Biochemist: The target is a DUF4145 domain-containing protein from Mycobacteriales: MNVSAPVFLHFAQQILDGSVQVEHSQTARAAAFLARQALEELVDERCAQIGPNLDRATMTSKLIILRVLGDEPDAEAAASAWHGLSHACHHHAYELAPTAEEVRHLCRQVAGLLG

The starting antibody Fv, with its heavy (HC) and light (LC) chains each numbered sequentially, is: VH: QVQLQQSGAELMNPGASVKISCKSTGYTFTSYYMEWVKQRPGHGLEWMGEIHPKDGSTNHNEKFKGKAIFTADASSNTAYMELSSLTSEDSAVYYCARELSSDYYGLEYWGQGTLVTVSA VL: DVLMTQTPLSLPVSLGDQASISCRSSQTLLQSLLTTSLEWYLQKPGQSPKLLIYKDSNRASGVPDRVSGSGSGTDFTLKISRVEAEDLGVYYCFQRSLTYGTFGGGTKLEIK

Backbone model:
């Protein structure tokens, strides 16, 4: 079991529920960043189980490899979470900021890949 | 006002399948997980799993993988649970329930329950 | 995977008594990182469960002050300071994580 991903998700939840204090306007972004770190760890773990050395591959490339060579439902879930988390981390000032609700859902999607 | 209205009682033969509905009103259906809970006579409550209606993401209690399928129809604000290969152990009341809020967990809103009886 | 052990199974009381119900979780250290909420529910005969306590100690809407939750980690307690007739029924604890949930076996609060 990957021990880093549960730790990242734990801190993301603590930020979302207020147990770990950040500036209010940054709550969703900070939690999204931690959930994205968890997702990266989990995708790396799954790619390693398939066998190719992907140390230098982009996340997009890793997700394509998972879809083709791995479990397709897991790959679709990972891709969906990656898209949402990347948007939440990098939204522009003229875009709607992500909500805590959206990021909590993304955390549950990422957590679903633990098993 | 949040309300969850479930479909009516079902009397089923062993080996059949049944689909239970949970119609939602009073909130944005696609923003919250819908949870499913089983209660057999003489047994306690048992969490079965959940679905997020926005994208169909599901989580299952391992015990119910292969037994229960969750779906959701955003156009009718209705969540569904289908039980397959029914046996007497599937005779129970089944509840749908919605989470309290985005900040906190807790099943604040419950359907009235759907009794499924599988003839022995 | 997670087992919730709820005690006692039956709790006979007189009206006005204090009642106390315990739950213990078998969660591992890694599972504890994903745990989000410990909740308590009351179910009366013929009714759906009703949320009483969420996230360990927060009262749900309409729950009187005489009902309180406490505990952390793996050990949790629900207390009713002065039992009234509307408190009778079966109490369940529920440990929620990001992707799963586990109910305790229930405690029937009933008149002696």
């Amino acid at each position: 079991m990957n021990v880093s991903a549960p730790v990242f998700l734990h801190f993301a939840q603590q930020i979302l529920d207020g147990s770990v204090q950040v500036e209010h306007s940054q709550t969703a972004r900070a939690a999204a960043f931690l959930a994205r770190q968890a997702l990266e760890e989990l995708v790396d773990e799954r790619c390693a189980q398939i066998g190719p050395n992907l140390d230098r591959a982009t996340m997009t490339s890793k997700l394509i490899i998972l879809r083709v060579l791995g479990d397709e439902p897991d790959a679709e879930a990972a891709a969906s979470a990656w898209h949402g988390l990347s948007h939440a981390c990098h939204h522009h000032a003229y875009e709607l900021a992500p909500t805590a609700e959206e990021v909590r859902h993304l955390c549950r999607q990422v957590a679903g890949l633990l098993g | 006002q949040v309300q969850l209205q479930q479909s009516g009682a079902e009397l089923m033969n062993p080996g059949a399948s049944v689909k239970i509905s949970c119609k939602s009103t009073g909130y944005t259906f696609t923003s919250y997980y819908m949870e499913w809970v089983k209660q057999r006579p003489g047994h306690g409550l048992e969490w079965m799993g959940e679905i997020h209606p926005k994208d169909g993401s599901t989580n299952h209690n391992e015990k119910f993988k292969g037994k229960a399928i969750f779906t959701a129809d955003a156009s009718s604000n209705t969540a569904y649970m289908e039980l397959s290969s029914l046996t007497s152990e599937d005779s129970a009341v089944y509840y749908c329930a919605r989470e309290l809020s985005s900040d906190y967990y807790g099943l604040e809103y419950w359907g009235q329950g759907t009794l499924v009886t599988v003839s022995a | 995977d997670v087992l919730m052990t709820q005690t006692p199974l039956s709790l006979p009381v007189s009206l006005g008594d204090q009642a106390s119900i315990s739950c213990r979780s078998s969660q591992t250290l890694l599972q504890s990182l994903l745990t989000t909420s410990l909740e308590w529910y009351l179910q009366k005969p013929g009714q759906s469960p009703k949320l009483l306590i969420y996230k360990d100690s927060n009262r749900a809407s309409g729950v009187p002050d005489r009902v309180s939750g406490s505990g952390s980690g793996t050990d949790f307690t629900l207390k009713i300071s002065r039992v009234e007739a509307e408190d009778l029924g079966v109490y369940y604890c529920f440990q929620r994580s990001l992707t799963y949930g586990t109910f305790g076996g229930g405690t029937k609060l009933e008149i002696k």

Structural biologist: All structures and changes in binding here are computed, and none is confirmed by measurement.

Biochemist: What does HC S101T do in the first round?

Structural biologist: It is computed to be unfavorable. The serine only grazes target R104, and the variant cannot be placed reliably, so the contacts leave this unexplained.

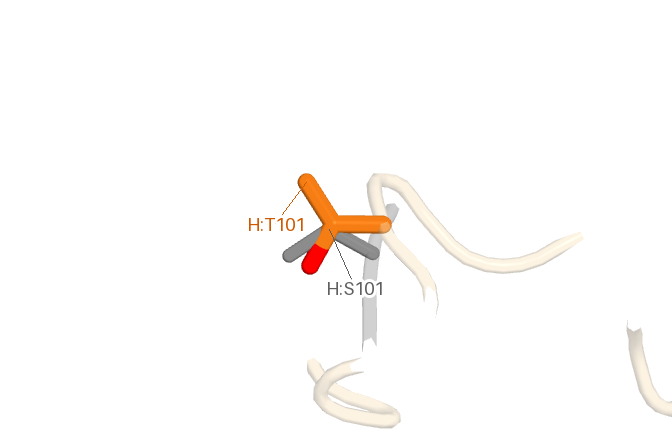
HC S101T is overlaid on the earlier pose, with the old side chain gray, the new one orange and no target residue, otherwise blue, close enough to draw. In every panel, a dashed line is a polar contact in that particular model; only those that persist from model to model count as bonds in the text.

Biochemist: What about HC E99L, D103S and Y105R?

Structural biologist: The predicted effect is negative. HC E99 forms a salt bridge with target R108, while HC D103 brushes target R104 and HC Y105 rests against it, hydrogen-bonding to target Q13. The new contacts are uncertain, but removing acids and adding a positive charge probably suits these arginines poorly.

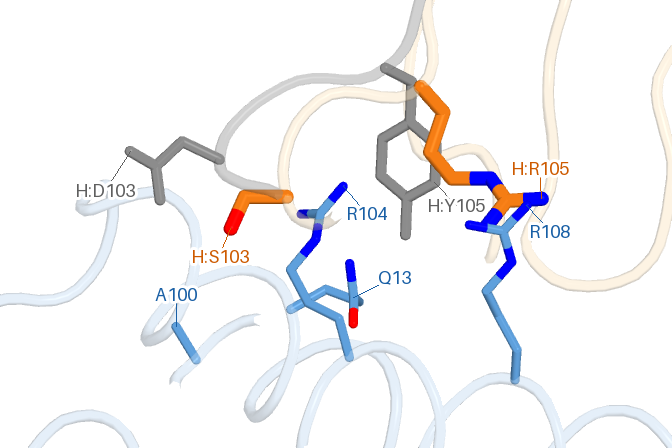
HC Y105R and D103S are overlaid on the earlier pose near target Q13, R104 and R108.

Biochemist: And HC E99N with Y105K?

Structural biologist: The pair is predicted to be damaging. No dependable pose emerges, though neutral asparagine cannot keep the salt bridge to target R108, and lysine may repel target R104.

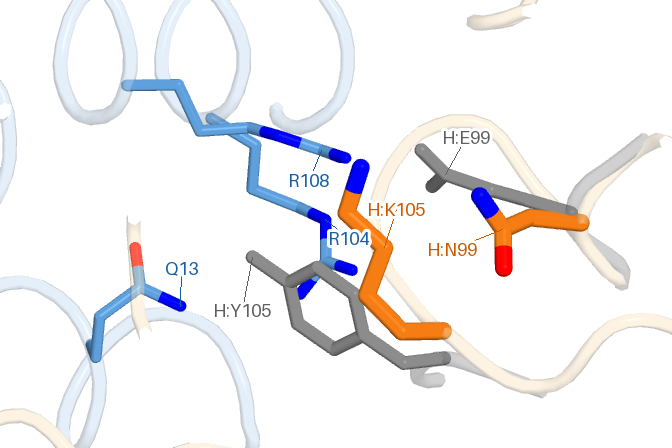
HC Y105K and E99N are superimposed on the earlier pose beside target Q13, R104 and R108.

Biochemist: How do HC S102A, HC D103R and LC T36V fare?

Structural biologist: The modelled interface deteriorates. HC S102 hydrogen-bonds to target E101, whereas HC D103 and LC T36 only skim target R104 and Q13, respectively. With the new arrangement unresolved, the lost serine hydroxyl and the added positive charge are both suspects.

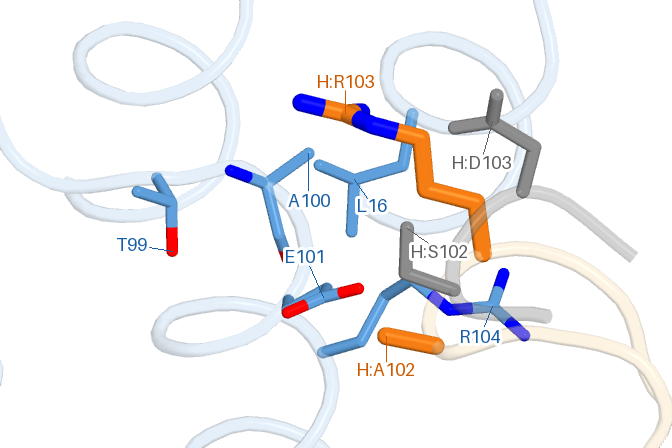
HC S102A and D103R are laid onto the earlier pose near target E101 and R104.

Biochemist: What happens with LC L34A and T99S?

Structural biologist: They are computed to be unfavorable. LC L34 nestles against target P6, L9 and L114, and LC T99 against target A111. The variant's placement is uncertain, but alanine may leave the leucine's hydrophobic patch poorly covered.

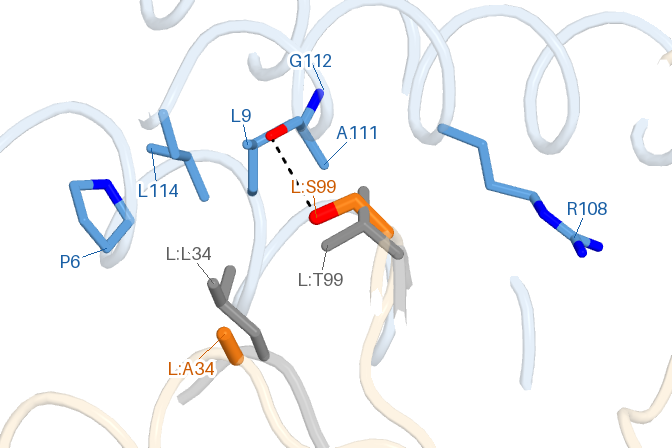
LC L34A and T99S appear with target P6, L9, A111 and L114.

Biochemist: And LC K55N, L98W and T99F?

Structural biologist: This round's predicted effect is negative. LC K55 pairs with target D17, LC L98 fits against target Q13, R108 and A111, and LC T99 also meets that alanine. Without a reliable pose, I can only suggest aromatic crowding or the lost charge pair.

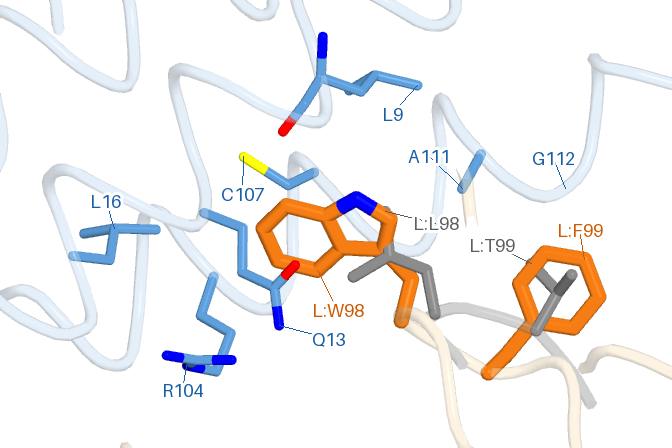
LC L98W and T99F are shown with target Q13, C107 and A111.

Biochemist: What does HC D55S do alone?

Structural biologist: It is predicted to be damaging. The aspartate hydrogen-bonds to target H105 and Q109. Serine's contacts are unresolved, but a shorter, neutral side chain may reach those partners less well.

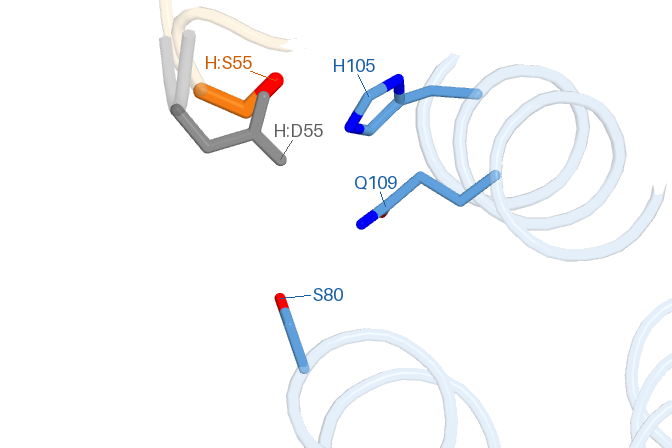
HC D55S appears with target S80, H105 and Q109.

Biochemist: How about HC D103S with LC L33P and L98S?

Structural biologist: The modelled interface deteriorates. LC L33 lies against target P6, V7 and H10, with a backbone hydrogen bond to that histidine. Proline may distort this loop, while the serines give up LC L98's nonpolar bulk and HC D103's charge near target R104. No trustworthy pose separates these possibilities.

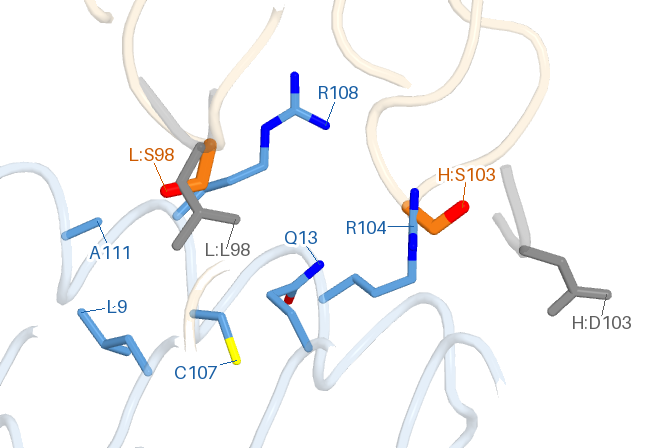
LC L98S and HC D103S are overlaid on the earlier pose near target Q13, R104, R108 and A111.

Biochemist: And HC Y32L with LC T99Q?

Structural biologist: That combination is computed to be unfavorable. HC Y32 has only a glancing contact with target E101, and LC T99 sits against target A111. Glutamine might be too long there, but the new geometry is unclear.

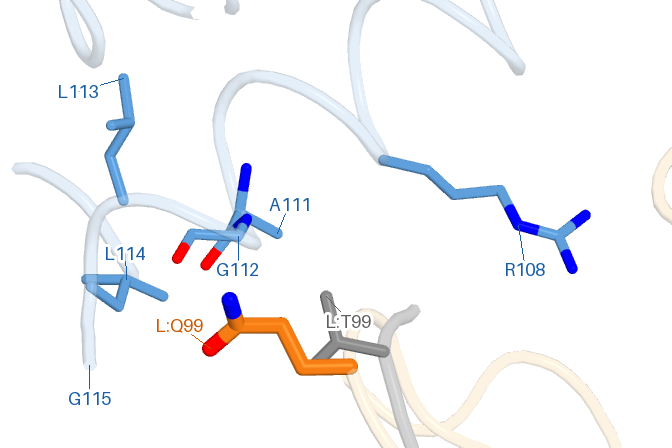
LC T99Q is superimposed on the earlier pose beside target R108, A111 and G112.

Biochemist: What comes of HC Y33V and LC T36P?

Structural biologist: The predicted effect is negative. HC Y33 hydrogen-bonds to target H105 and presses against it and target R108, while LC T36 hardly reaches target Q13. The pose is unsettled, but valine lacks tyrosine's ring and hydroxyl, and proline could also disturb its loop. The starting Fv remains the best design so far.

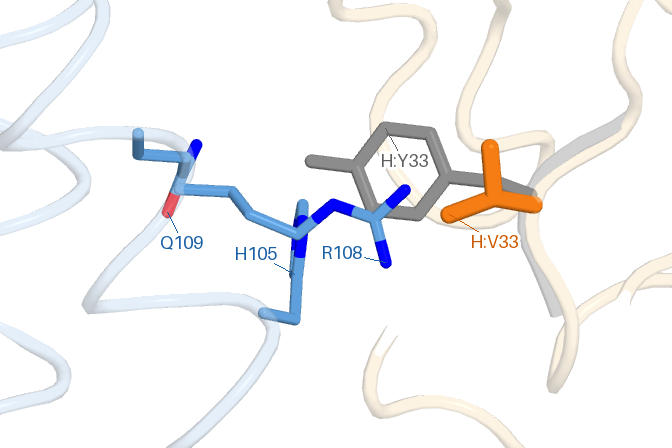
HC Y33V is laid onto the earlier pose near target H105, R108 and Q109.

Biochemist: What about HC H52Y?

Structural biologist: It is predicted to be advantageous and is carried forward. Both rings lie against target H105, and HC D55 loses its hydrogen bond to target Q109, so the contacts offer no clear explanation. The larger ring may simply cover the target histidine better.

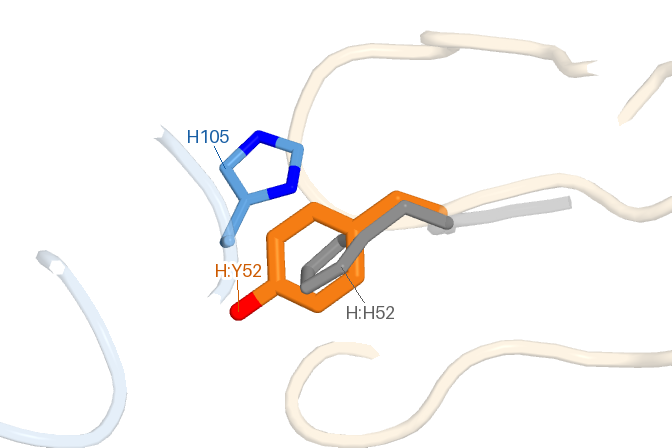
HC H52Y is shown beside target H105.

Biochemist: And HC K54H with LC L30V and K55N?

Structural biologist: They are computed to be strongly unfavorable. In the best design so far, HC K54 forms a salt bridge with target E102, LC L30 covers target M1, V3 and P6, and LC K55 only brushes target D17. The variant has no reliable placement, but losing the bridge and shortening the leucine could both matter.

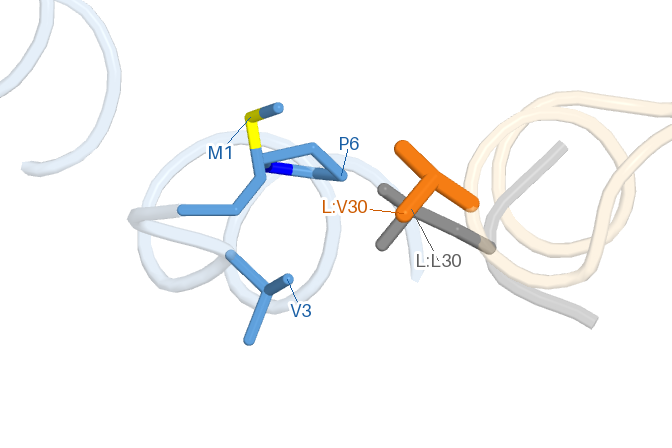
LC L30V appears with target M1, V3 and P6.

Biochemist: How do HC D103L and LC T99A fare?

Structural biologist: The modelled interface improves, and both edits are kept. HC 103 trades a salt bridge with target R104, present in the best design so far, for packing against target A100, E101 and R104. LC A99 retains contact with target A111, and HC S57 gains packing against target Q109. Leucine may suit the nonpolar stems of charged side chains, though neither edit can be credited alone.

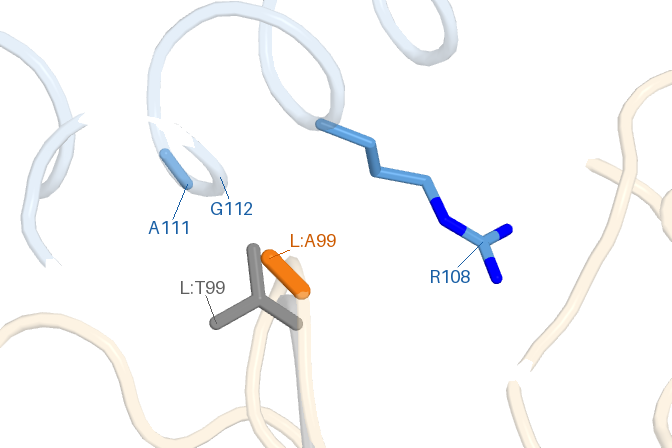
LC T99A is shown with target R108, A111 and G112.

Biochemist: What happens with HC S102D, HC Y104F and LC A99M?

Structural biologist: The predicted effect is strongly negative. HC 102 keeps its backbone hydrogen bond to target R104 but loses its hydrogen bond and packing with target E101, plausibly through repulsion between acids. HC 104 shifts from grazing target R104 to lying against target D17, and LC M99 reaches target L114 as well as A111. However, LC L98 loses its backbone hydrogen bond to target R108.

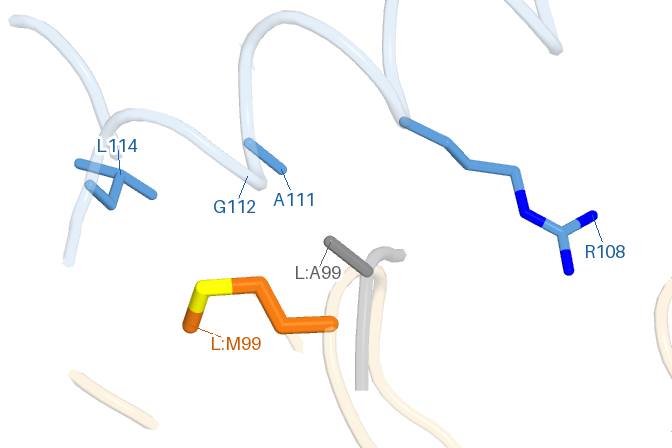
LC A99M appears with target R108, A111, G112 and L114.

Biochemist: And HC N59H, HC S102K and LC L34W?

Structural biologist: These are predicted to be severely damaging. HC N59 only skims target R108 and G112, but the other edits replace the serine bonded to target E101 and the leucine on target P6, L9 and L114. The new contacts are unknown, although both replacements may be too large.

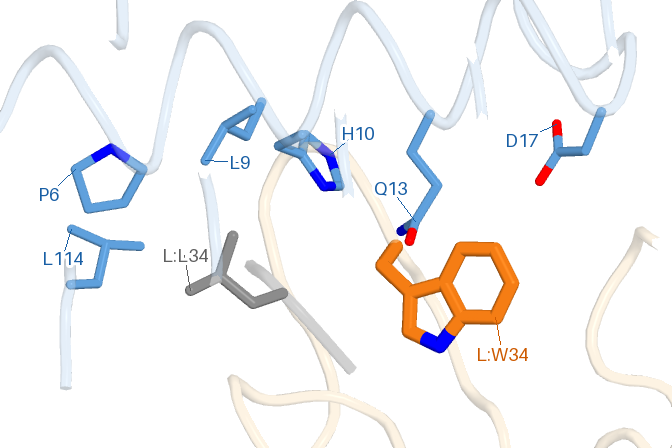
LC L34W is overlaid on the earlier pose near target P6, L9, H10 and L114.

Biochemist: What about HC Y104E, HC Y105M and LC T35I?

Structural biologist: Together they are computed to be favorable and join the best design so far. HC Y105 by now only grazes target R104 and R108, whereas methionine settles against the latter. HC E104 and LC I35 make no persistent target contact, and target Q13 loses both a backbone hydrogen bond from LC 35 and packing from LC T36. Methionine's flexible fit may outweigh those losses, but its contribution is not isolated.

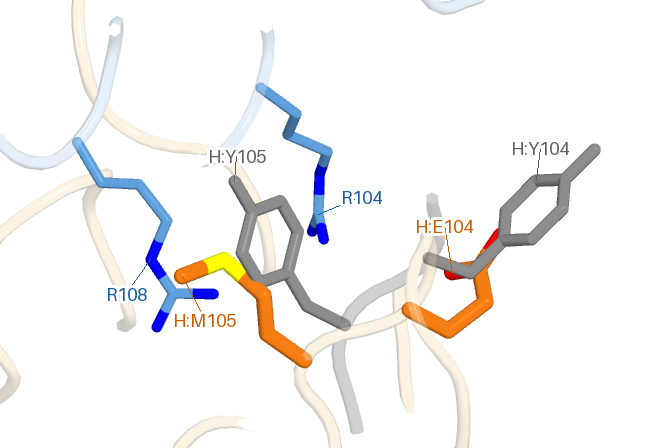
HC Y105M and Y104E are shown with target R104 and R108.

Biochemist: How do HC N59K and LC A99L fare?

Structural biologist: The modelled interface deteriorates sharply. Where asparagine made only slight contact, lysine hydrogen-bonds to the backbone of target R108 but brings a like charge close. Leucine still meets target A111, yet neighboring LC L98 loses its packing and backbone bond with target R108, and HC S57 its packing with target Q109. Repulsion and crowding may outweigh the packing gained on target A100 and D17.

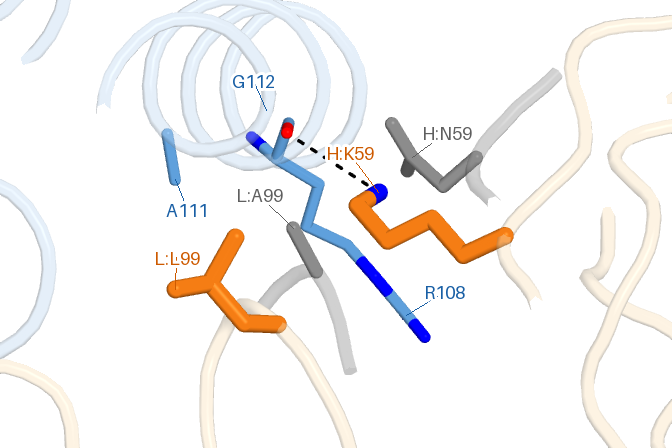
LC A99L and HC N59K appear with target R108, A111 and G112.

Biochemist: Which design is best overall?

Structural biologist: The one carrying HC H52Y, D103L, Y104E and Y105M with LC T35I and T99A, computed to be far more favorable than the start: VH: QVQLQQSGAELMNPGASVKISCKSTGYTFTSYYMEWVKQRPGHGLEWMGEIYPKDGSTNHNEKFKGKAIFTADASSNTAYMELSSLTSEDSAVYYCARELSSLEMGLEYWGQGTLVTVSA VL: DVLMTQTPLSLPVSLGDQASISCRSSQTLLQSLLITSLEWYLQKPGQSPKLLIYKDSNRASGVPDRVSGSGSGTDFTLKISRVEAEDLGVYYCFQRSLAYGTFGGGTKLEIK

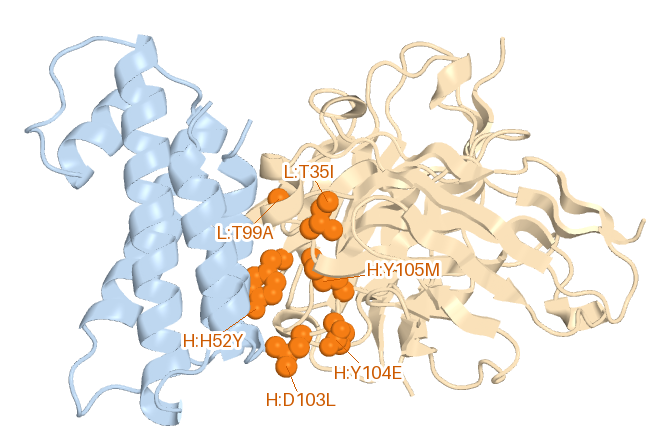
The whole final complex shows the target in pale blue, the binder in pale orange and side chains differing from the start as orange spheres.

Biochemist: What does this target want from a binder?

Structural biologist: The predictions favor acids around target R108, supplied by HC E35, E50 and E99, with HC M105 and LC L98 packed alongside. They favor tyrosines at HC 33 and 52 and aspartate at HC 55 around target H105, a small hydrogen-bonding serine at HC 102 for target E101, and lysine at HC 54 for target E102. Leucine suits HC 103 against target R104, and LC 30, 33 and 34 on the hydrophobic patch around target P6. A small alanine suits LC 99.

Most edits come in groups, so individual preferences are inferences. Still, the predictions argue against adding positive charge near target R104 and R108, placing an acid against target E101, enlarging LC 99 or resizing the LC interface leucines.